A minibinder against beta-phosphoglucomutase

Much of this site offers little for a side chain to grip. Glycines, alanines and prolines expose backbone and small nonpolar surfaces, while histidines and scattered charges call for polar partners, so a binder has to cover the former without stranding the latter. The target is beta-phosphoglucomutase from Eubacteriales, and the binder is a 65-residue helical miniprotein. All structures and binding effects here are model predictions, and experiments might show otherwise.

Target sequence: MIKGILFDLDGVLLSTEQFHFQAWKALADRLGIPFDQAQGDRCRGVSRMDSLDIVLEGSPRSYTPEEKLCLAEEKNNTYRSMLARLTPADLSEETVRVLTTLRQRGYRLGLASASKNAPLILEKTGLGKLLDGGADGNTVTHSKPHPEVFFKAAESLGLDPGDCMGVDDAVAGVQAIHAAGMPAAAMGPAAQAGLGDWNLETLSQLLEQCPPLEEANQL

Starting binder: MPPFDFFDPEDYDEFEPYMSPRARARWRRRRPKYIAWWRANILPRRERGDEAEIAALLRRSSGDW

The predicted pose of the binder on its target:
């Protein structure tokens, strides 16, 4: 019986894609390097350091590994400044309604995010008040598709991984959920690839798969 | 839990011993679908050396760092 639901953050509960693009664009503009939406699309879903290499493709100079670390940190600082302006109004009505409804049905809700910036997002949007626990990039040592973040998120809820499901929009995320031995609700590109146990167009469709738990339904 | 940084469906077989019987049954049902998708999408790009395209298809780093 599923008792816990573990959510990826970006692409599931909210989108930070435009903030990532704008932060890389700001770095490229400072360096005098052309950077357009097509290059931004290539950065989507790859590591920060690999994204930086895409940004630097137009550069007439080369950079040392140490300089690249500084440039990646500059992008991250710009991105974090954009996140610092988030408010509860930036959560969609759908996200708030779905999470509230699932808690009312008796499910425990956790975050399973690869991002080290997840705590800032949770704080600024108030999303953390809608969740019962989680794991993020600060508490794990392995990236998706390794299942660690989903195991850690289940542990944070006090639940057996076998009693949880995961929700993710990335193929690597769905792979991590399945490697953890969990059913997956896929969204976005993972759903388009048909790799989830359920392939959702919207977060609201998750409610069709998560009936009220018997304990939560006791009156 | 073993360290793990591979994308191949066979690499996930390392986690079967840690799965409950029900979870293992679910994985074995999904495995052929993953292999079909991997053969169609990952293997050709790997043979061409298109590592950035593979990372983007998998969206390994959707949360940044």
């Amino acid at each position: 019986m599923i008792k816990g639901i573990l959510f990826d953050l970006d692409g599931v509960l909210l989108s930070t894609e435009q903030f990532h693009f704008q932060a890389w664009k700001a770095l490229a503009d400072r360096l005098g390097i052309p950077f357009d939406q097509a290059q931004g699309d290539r950065c989507r879903g790859v590591s920060r350091m690999d994204s930086l290499d895409i940004v630097l493709e137009g550069s007439p100079r080369s950079y040392t590994p140490e300089e690249k670390l500084c440039l990646a940190e500059e992008k991250n600082n710009t991105y974090r400044s954009m996140l610092a302006r988030l408010t509860p109004a930036d959560l969609s009505e759908e996200t708030v309604r779905v999470l509230t409804t699932l808690r009312q049905r008796g499910y425990r809700l956790g975050l399973a995010s690869a991002s080290k910036n997840a705590p800032l997002i949770l704080e600024k949007t108030g999303l953390g008040k809608l969740l019962d626990g989680g794991a993020d990039g600060n508490t794990v040592t392995h990236s998706k598709p390794h299942p660690e973040v989903f195991f850690k998120a289940a542990e944070s809820l006090g639940l057996d991984p076998g009693d949880c499901m995961g929700v993710d929009d990335a193929v690597a995320g769905v792979q991590a959920i399945h490697a953890a031995g969990m059913p997956a609700a896929a969204m976005g590109p993972a759903a388009q690839a048909g790799l989830g146990d359920w392939n959702l167009e919207t977060l609201s469709q998750l409610l069709e798969q998560c009936p009220p738990l018997e304990e939560a339904n006791q009156l | 839990m073993p360290p793990f940084d591979f994308f191949d469906p066979e690499d996930y077989d390392e986690f079967e011993p840690y799965m409950s019987p029900r979870a293992r049954a679910r994985w074995r049902r999904r495995r052929p679908k993953y292999i079909a998708w991997w053969r169609a999408n990952i293997l050709p790009r790997r043979e061409r050396g298109d590592e950035a395209e593979i990372a983007a298809l998998l969206r390994r780093s959707s949360g940044d760092w």

At the outset, the binder's opening loop and first helix lie against target P145 to P147 and A179. Its second helix runs past target H178, G181 and L195, and its third helix and tail reach target V171, A172, G45 and R48. Each candidate is a set of mutations in the template, meaning the best binder so far, and is compared with that template.

Candidate 1 carries F15->L, S62->Y and D64->E, and is classed by prediction as affinity-reducing. In the template, F15 rests on target P147 and A179, S62 only grazes target D8 and D10, and D64 forms a salt bridge with target R48. Glutamate keeps that charge on a longer arm, and tyrosine adds considerable bulk to the tail. No reliable pose emerges, so the loss cannot be traced to a contact.

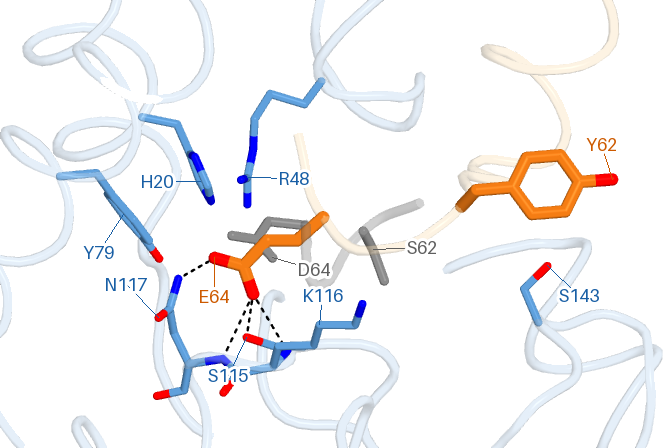
D64->E and S62->Y near target H20, R48 and S115, with old side chains gray, new ones orange and target residues blue. Only one of the repeated predictions is pictured each time, with dashes for its possible hydrogen bonds; the text counts only contacts that most of the models share.

Candidate 2, with A23->R and D64->E, is predicted to reduce affinity sharply. Binder A23 sits against target G181, a close approach that may leave little room for arginine, and the salt-bridging aspartate is again lengthened. The model cannot place this binder with confidence, leaving either mutation a possible cause.

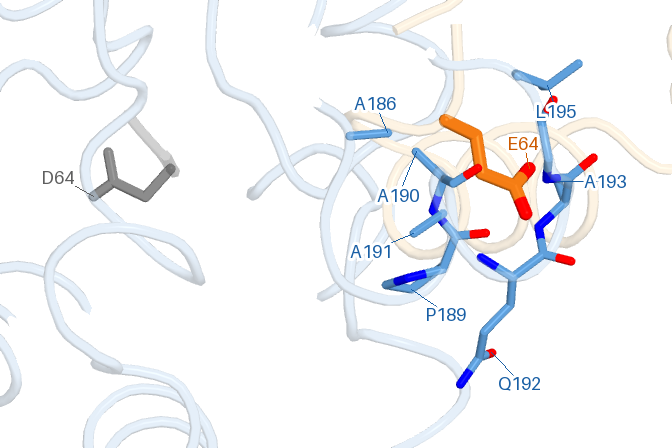
D64->E, with the variant laid onto the earlier pose, shown with target A186 and P189 to L195.

With F15->L, R59->K and D64->Q in place in candidate 3, predicted binding falls steeply. Binder R59 lies along target R44, G45, A170 and P189 and pairs with target D169. Lysine keeps the charge but lacks the flat guanidinium group, while glutamine at 64 removes the charge that meets target R48. The pose is too uncertain to show which matters.

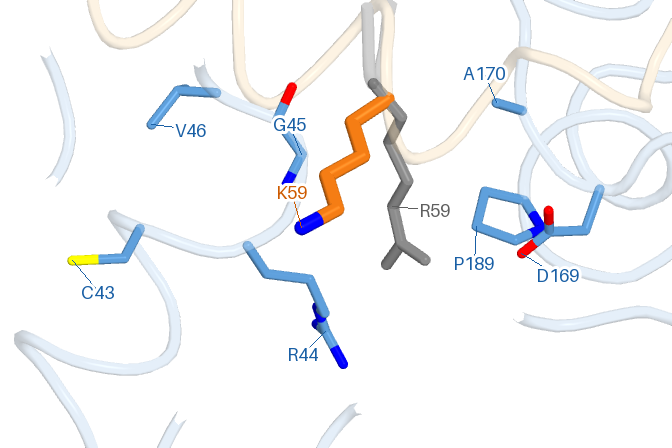
R59->K, with the variant laid onto the earlier pose, near target R44, G45, D169 and P189.

Judged against the template, candidate 4's F4->V, F15->L and Y34->A confer essentially no change in predicted binding. V4 retreats from target H146, and L15 keeps target P147 but misses A179. A34 gives up all of tyrosine's contacts with target Q175, H178 and L195. Meanwhile binder R22 finds a salt bridge with target D163, which may compensate. Apparently none of these three aromatic rings is indispensable at this stage.

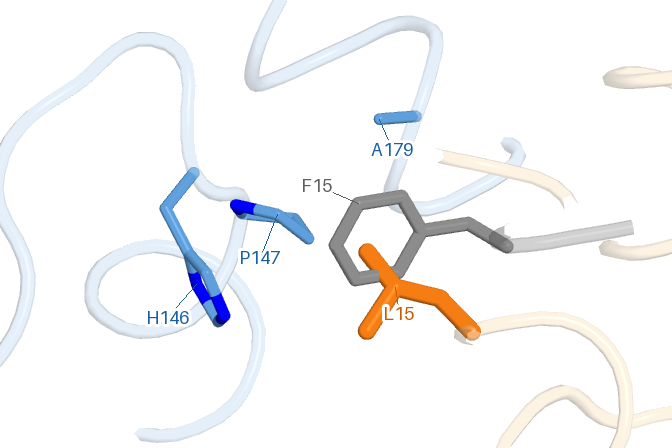
F15->L beside target H146, P147 and A179.

Under M1->I and W65->T, in candidate 5, modelled binding is worse. M1 lies on target H146 and F151, whereas W65 only brushes target V46 to R48. Both ends of the chain receive beta-branched side chains, and the tail loses a large ring. With no dependable pose, the contacts offer no explanation.

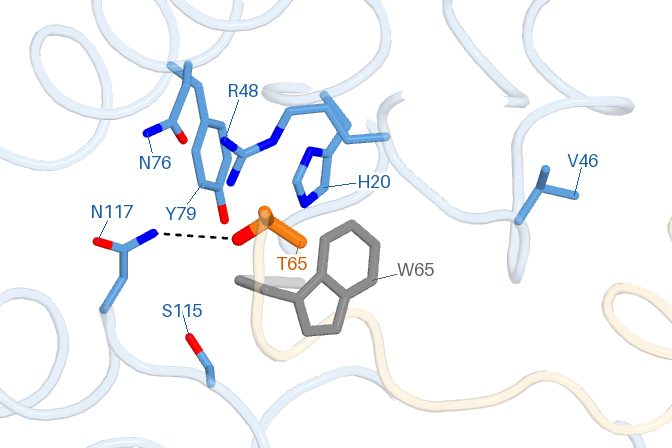
W65->T near target H20, V46 and R48.

In comparison to the template, candidate 6, carrying K33->P and Y34->E, shows about the same predicted affinity. Position 33 scarcely meets the target before or after, and proline is tolerated despite its tendency to disrupt helices. E34 keeps the hydrogen bond and packing with target H178 while giving up target Q175 and L195. Since alanine was also tolerated, even that hydrogen bond seems optional. The starting binder remains the template.

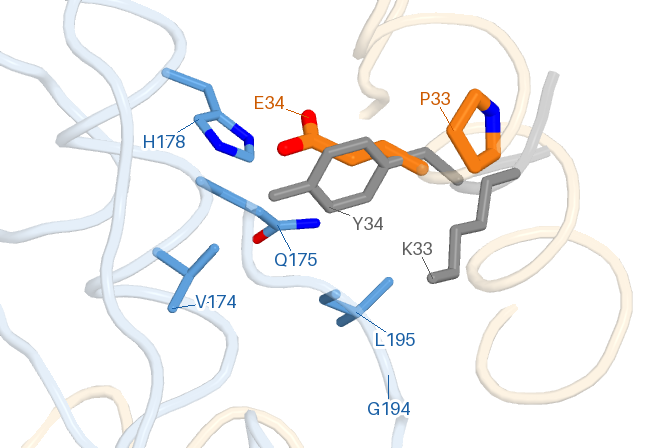
Y34->E and K33->P near target Q175, H178 and L195.

Candidate 7 combines A23->Y, R59->K and R60->E, and its predicted class is strongly affinity-reducing. A bulky residue again replaces the alanine facing target G181, and lysine again replaces the arginine paired with target D169. Binder R60 bonds to target G45 through its backbone, which glutamate could in principle also do, though with the opposite charge. No trustworthy pose is available to separate these effects.

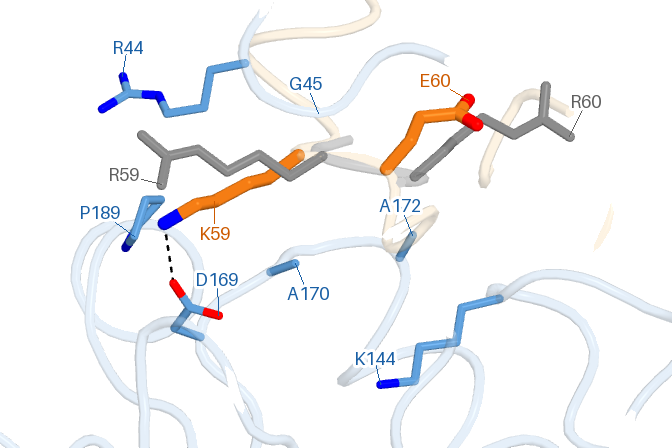
R59->K and R60->E near target R44, G45 and D169.

Candidate 8, with F4->N and A52->V, is predicted to enhance affinity. Position 4 trades packing on target H146 for packing and a hydrogen bond with target H142, a natural partner for an amide. Where A52 hardly reached target V46, valine's extra methyl groups rest against both V46 and D50 of the target. Either could supply the gain, which comes even as binder R59 loses its bridge to target D169. Both mutations enter the template.

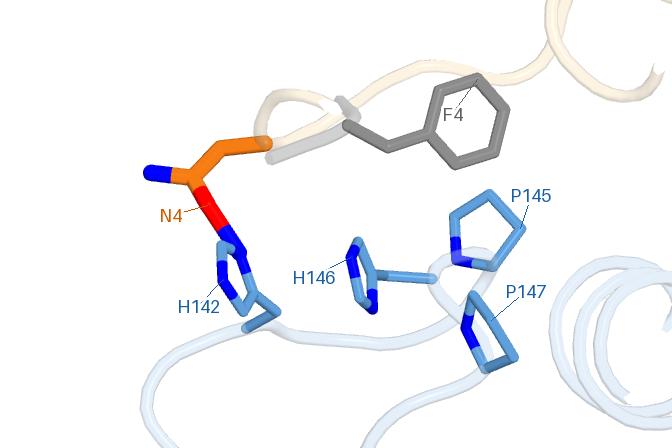
F4->N beside target H142 and H146.

With R26->V, Y34->T and W37->I in candidate 9, predicted binding falls. R26 had hydrogen-bonded to the backbone of target G181 and leaned on target P183, whereas valine touches target G162. T34 meets target H178 in place of Q175. W37 had spanned target V171, A193 and L195, and isoleucine retains only L195. The whole pose shifts, suggesting that these shorter side chains together no longer hold the second helix in position.

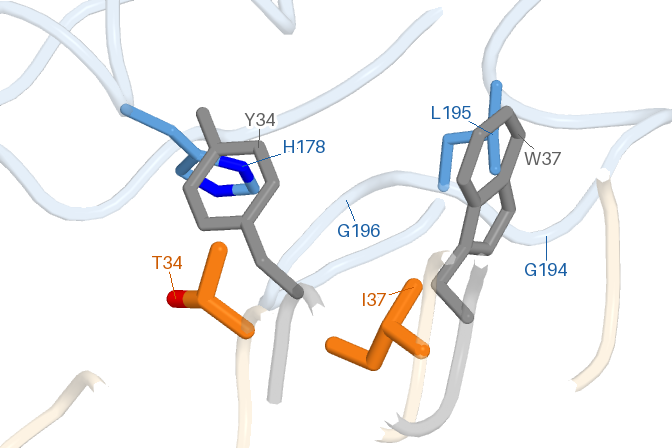
W37->I and Y34->T near target H178, G194 and L195, with the old binder laid onto the new pose.

Judged against the template, candidate 10's R30->H and L58->I confer improved predicted binding. H30 still lies against target H178 and D197, but a hydrogen bond to D197 replaces arginine's salt bridge, and the hydrogen bond to H178 goes. I58 preserves the backbone bonds to target V171 and A172 and extends side-chain packing from V171 to A172. Binder R59 also regains target D169. A closer fit on these small nonpolar residues is plausible, though neither mutation is isolated. Both are carried forward.

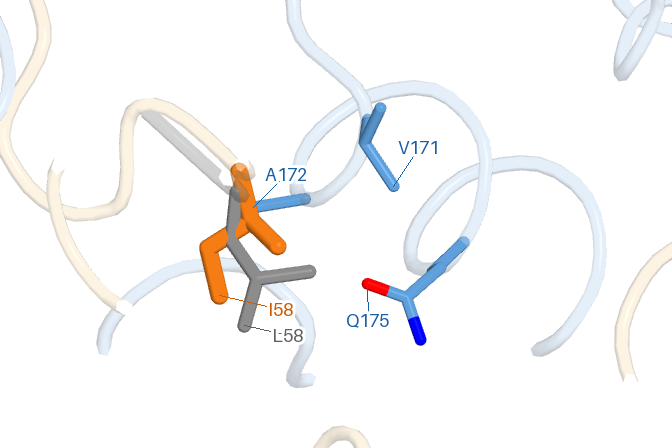
L58->I beside target V171, A172 and Q175.

Under R26->Y and I58->F, in candidate 11, modelled binding is worse. Y26 spreads over target H178 and G181 to P183 but loses arginine's hydrogen bond to the G181 backbone. F58 reaches target P145 while dropping the backbone bond to target V171. Elsewhere, binder F6 and F15 leave target H146 and P147. The added packing may come at the expense of the neighboring contacts.

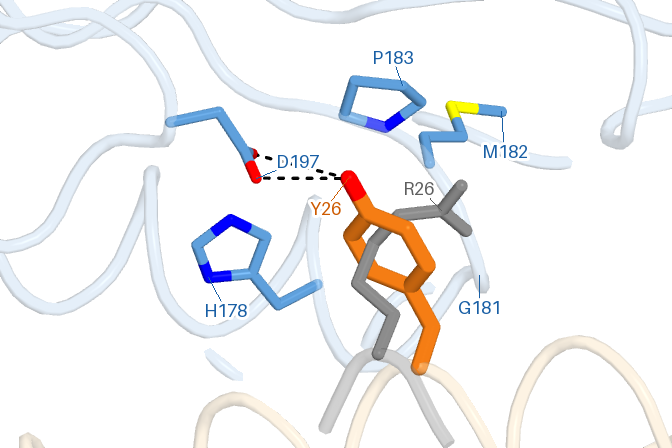
R26->Y beside target H178, G181 to P183 and D197.

In comparison to the template, candidate 12, carrying A55->Y and D64->N, shows a predicted loss of affinity. Y55 makes little more contact than alanine did near target G45 and V46. In this template, D64 pairs with target R48 and hydrogen-bonds to target S115 and the K116 backbone. Asparagine, similar in shape but neutral, exchanges these for bonds to the backbone of target R48 and A114. The missing charge is the likelier cause.

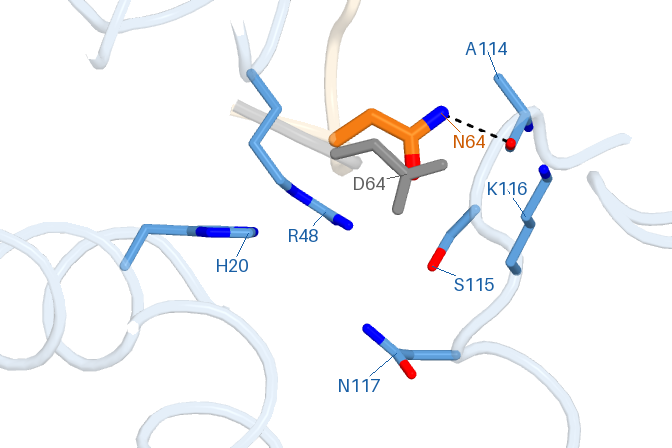
D64->N near target R48 and A114 to K116.

Candidate 13 carries F15->V, I58->V and R59->H, and is classed by prediction as affinity-reducing. V15 no longer reaches target P147 or A179. V58 keeps its backbone bonds but stops packing on target V171. H59 touches only target A172, abandoning the D169 salt bridge and the packing on target R44, A170 and P189. Every side chain is smaller, and the loss may be cumulative.

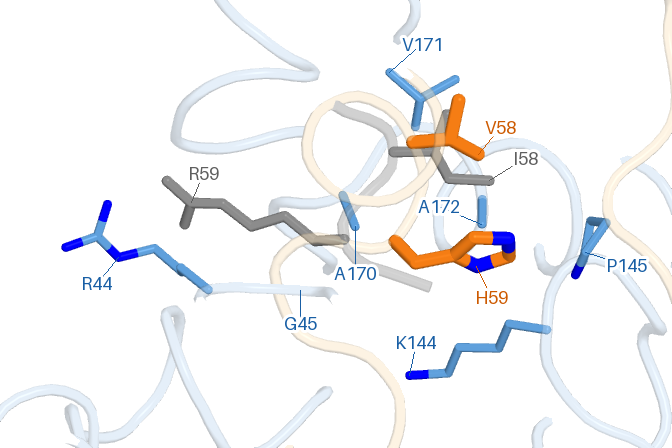
R59->H and I58->V near target R44, A170, V171 and A172.

Candidate 14, with V52->A and I58->F, is predicted to reduce affinity. Alanine surrenders valine's packing on target V46 and D50. F58 adds target P145 and Q175 to its neighbors, but again loses the backbone bond to target V171, and binder R60 and S61 release the backbone of target G45. Here too, the ring may be accommodated only by disturbing the chain around it.

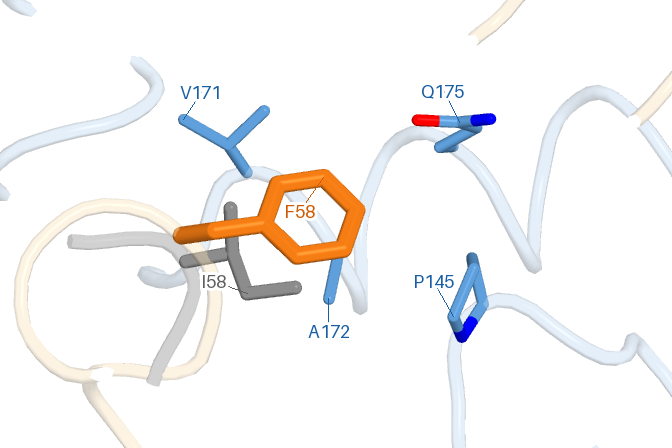
I58->F beside target P145, V171, A172 and Q175.

With R26->Y and A40->E in candidate 15, predicted binding falls. Tyrosine again covers target H178 and G181 to P183 without a hydrogen bond to replace arginine's. Position 40 has no lasting target contact as either residue. That points toward Y26, although an indirect effect of the new charge cannot be excluded.

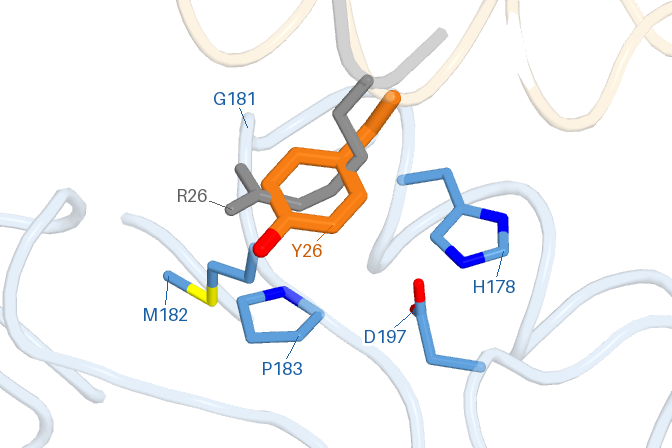
R26->Y with target H178, G181, M182, P183 and D197.

Judged against the template, candidate 16's N4->S, D5->Y and R26->G confer diminished predicted binding. Position 4 is only in glancing contact before and after. Y5 loses the aspartate's hydrogen bond to the backbone of target S143. G26 gives up all contact with target G181 to P183 and may also loosen the helix. Nothing is gained at the mutated positions.

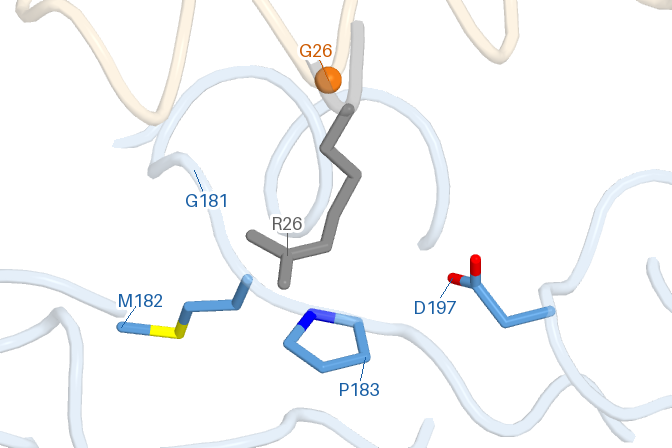
R26->G near target G181 to P183 and D197.

Under F7->L, R26->Y and I58->F, in candidate 17, modelled binding is better. F7 had rested on target P145 and Q175, and leucine vacates them. F58 packs on both while keeping its backbone bonds to target V171 and A172, and binder F6 moves onto target Q175. Y26 covers its usual patch and now hydrogen-bonds to target D197 as well. Only F7->L distinguishes this candidate from candidate 11, so it turns a loss into a gain in this background, probably by relieving crowding between rings. All three mutations join the template.

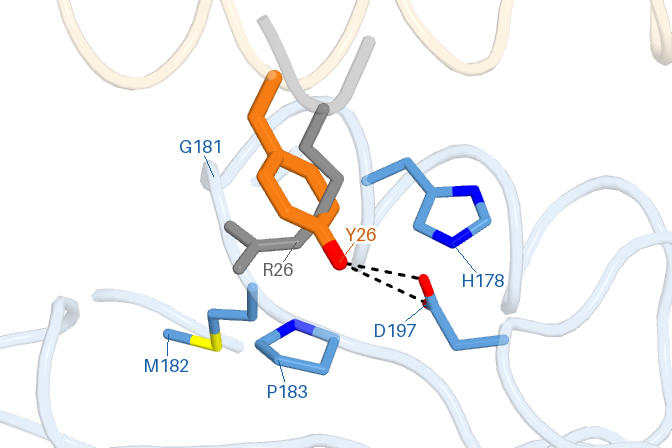
R26->Y among target H178, G181 to P183 and D197.

In comparison to the template, candidate 18, carrying Y12->H, W37->Y and R60->K, shows a large predicted loss of affinity. H12 actually gains contact, with target P145, Q175 and A179, but binder F6 and F58 stop packing on Q175. Y37 holds target V171 and lets go of L195. K60 keeps a positive charge near target R44 and now presses against it and target P189. Renewed crowding, lost nonpolar cover and charge repulsion could each contribute.

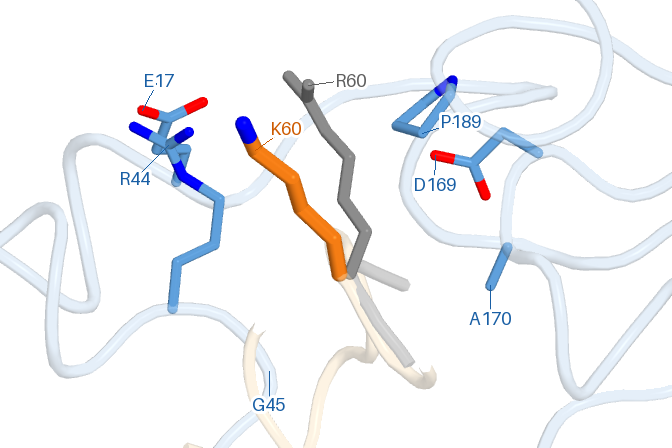
R60->K near target R44, G45, D169 and P189.

Candidate 17 is the best design overall, with a confidently modelled interface and predicted binding far better than that of the start. It carries F4->N, F7->L, R26->Y, R30->H, A52->V and L58->F.

Final binder: MPPNDFLDPEDYDEFEPYMSPRARAYWRRHRPKYIAWWRANILPRRERGDEVEIAALFRRSSGDW

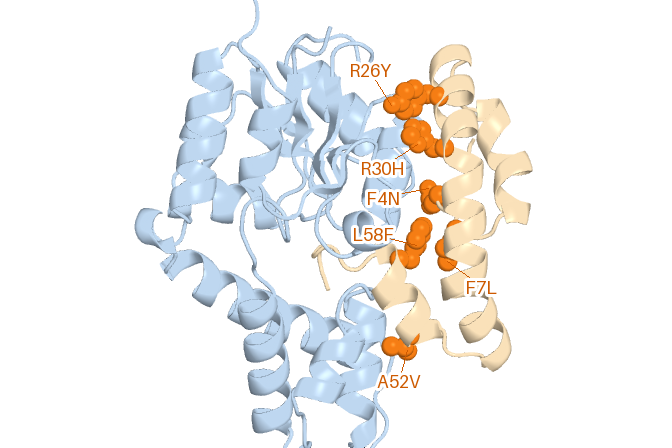
The final complex, with the target pale blue, the binder pale orange and side chains that differ from the start as orange spheres.

The predictions favor broad side chains over the target's small residues, provided they have room. Binder F58 covers target P145, V171, A172 and Q175 while bonding to the target backbone, and Y26 covers target H178 to P183 while reaching D197. This pair is favored only with the smaller leucine at 7, so the three are best kept together. Binder H30 also meets target H178 and D197, and W37 spans target V171 and L195. Valine is favored over alanine at 52, though never tested alone. Positions 4 and 34 appear more forgiving.

In the tail, the predictions favor a short acidic side chain at 64, facing target R48 and S115, and tryptophan at 65, which in the final model lies on target E17, H20, C43 and R44. They also favor keeping arginine at 59 and 60, although the final R59 bonds to the backbone of target K144 and has no bridge to D169. Every candidate that replaces these tail or arginine residues, enlarges A23 or shrinks W37 fares worse, always alongside other mutations, so these are cautions and not proven requirements. Above all, the predictions disfavor added contacts around target P145 and Q175 that displace the binder's existing ones.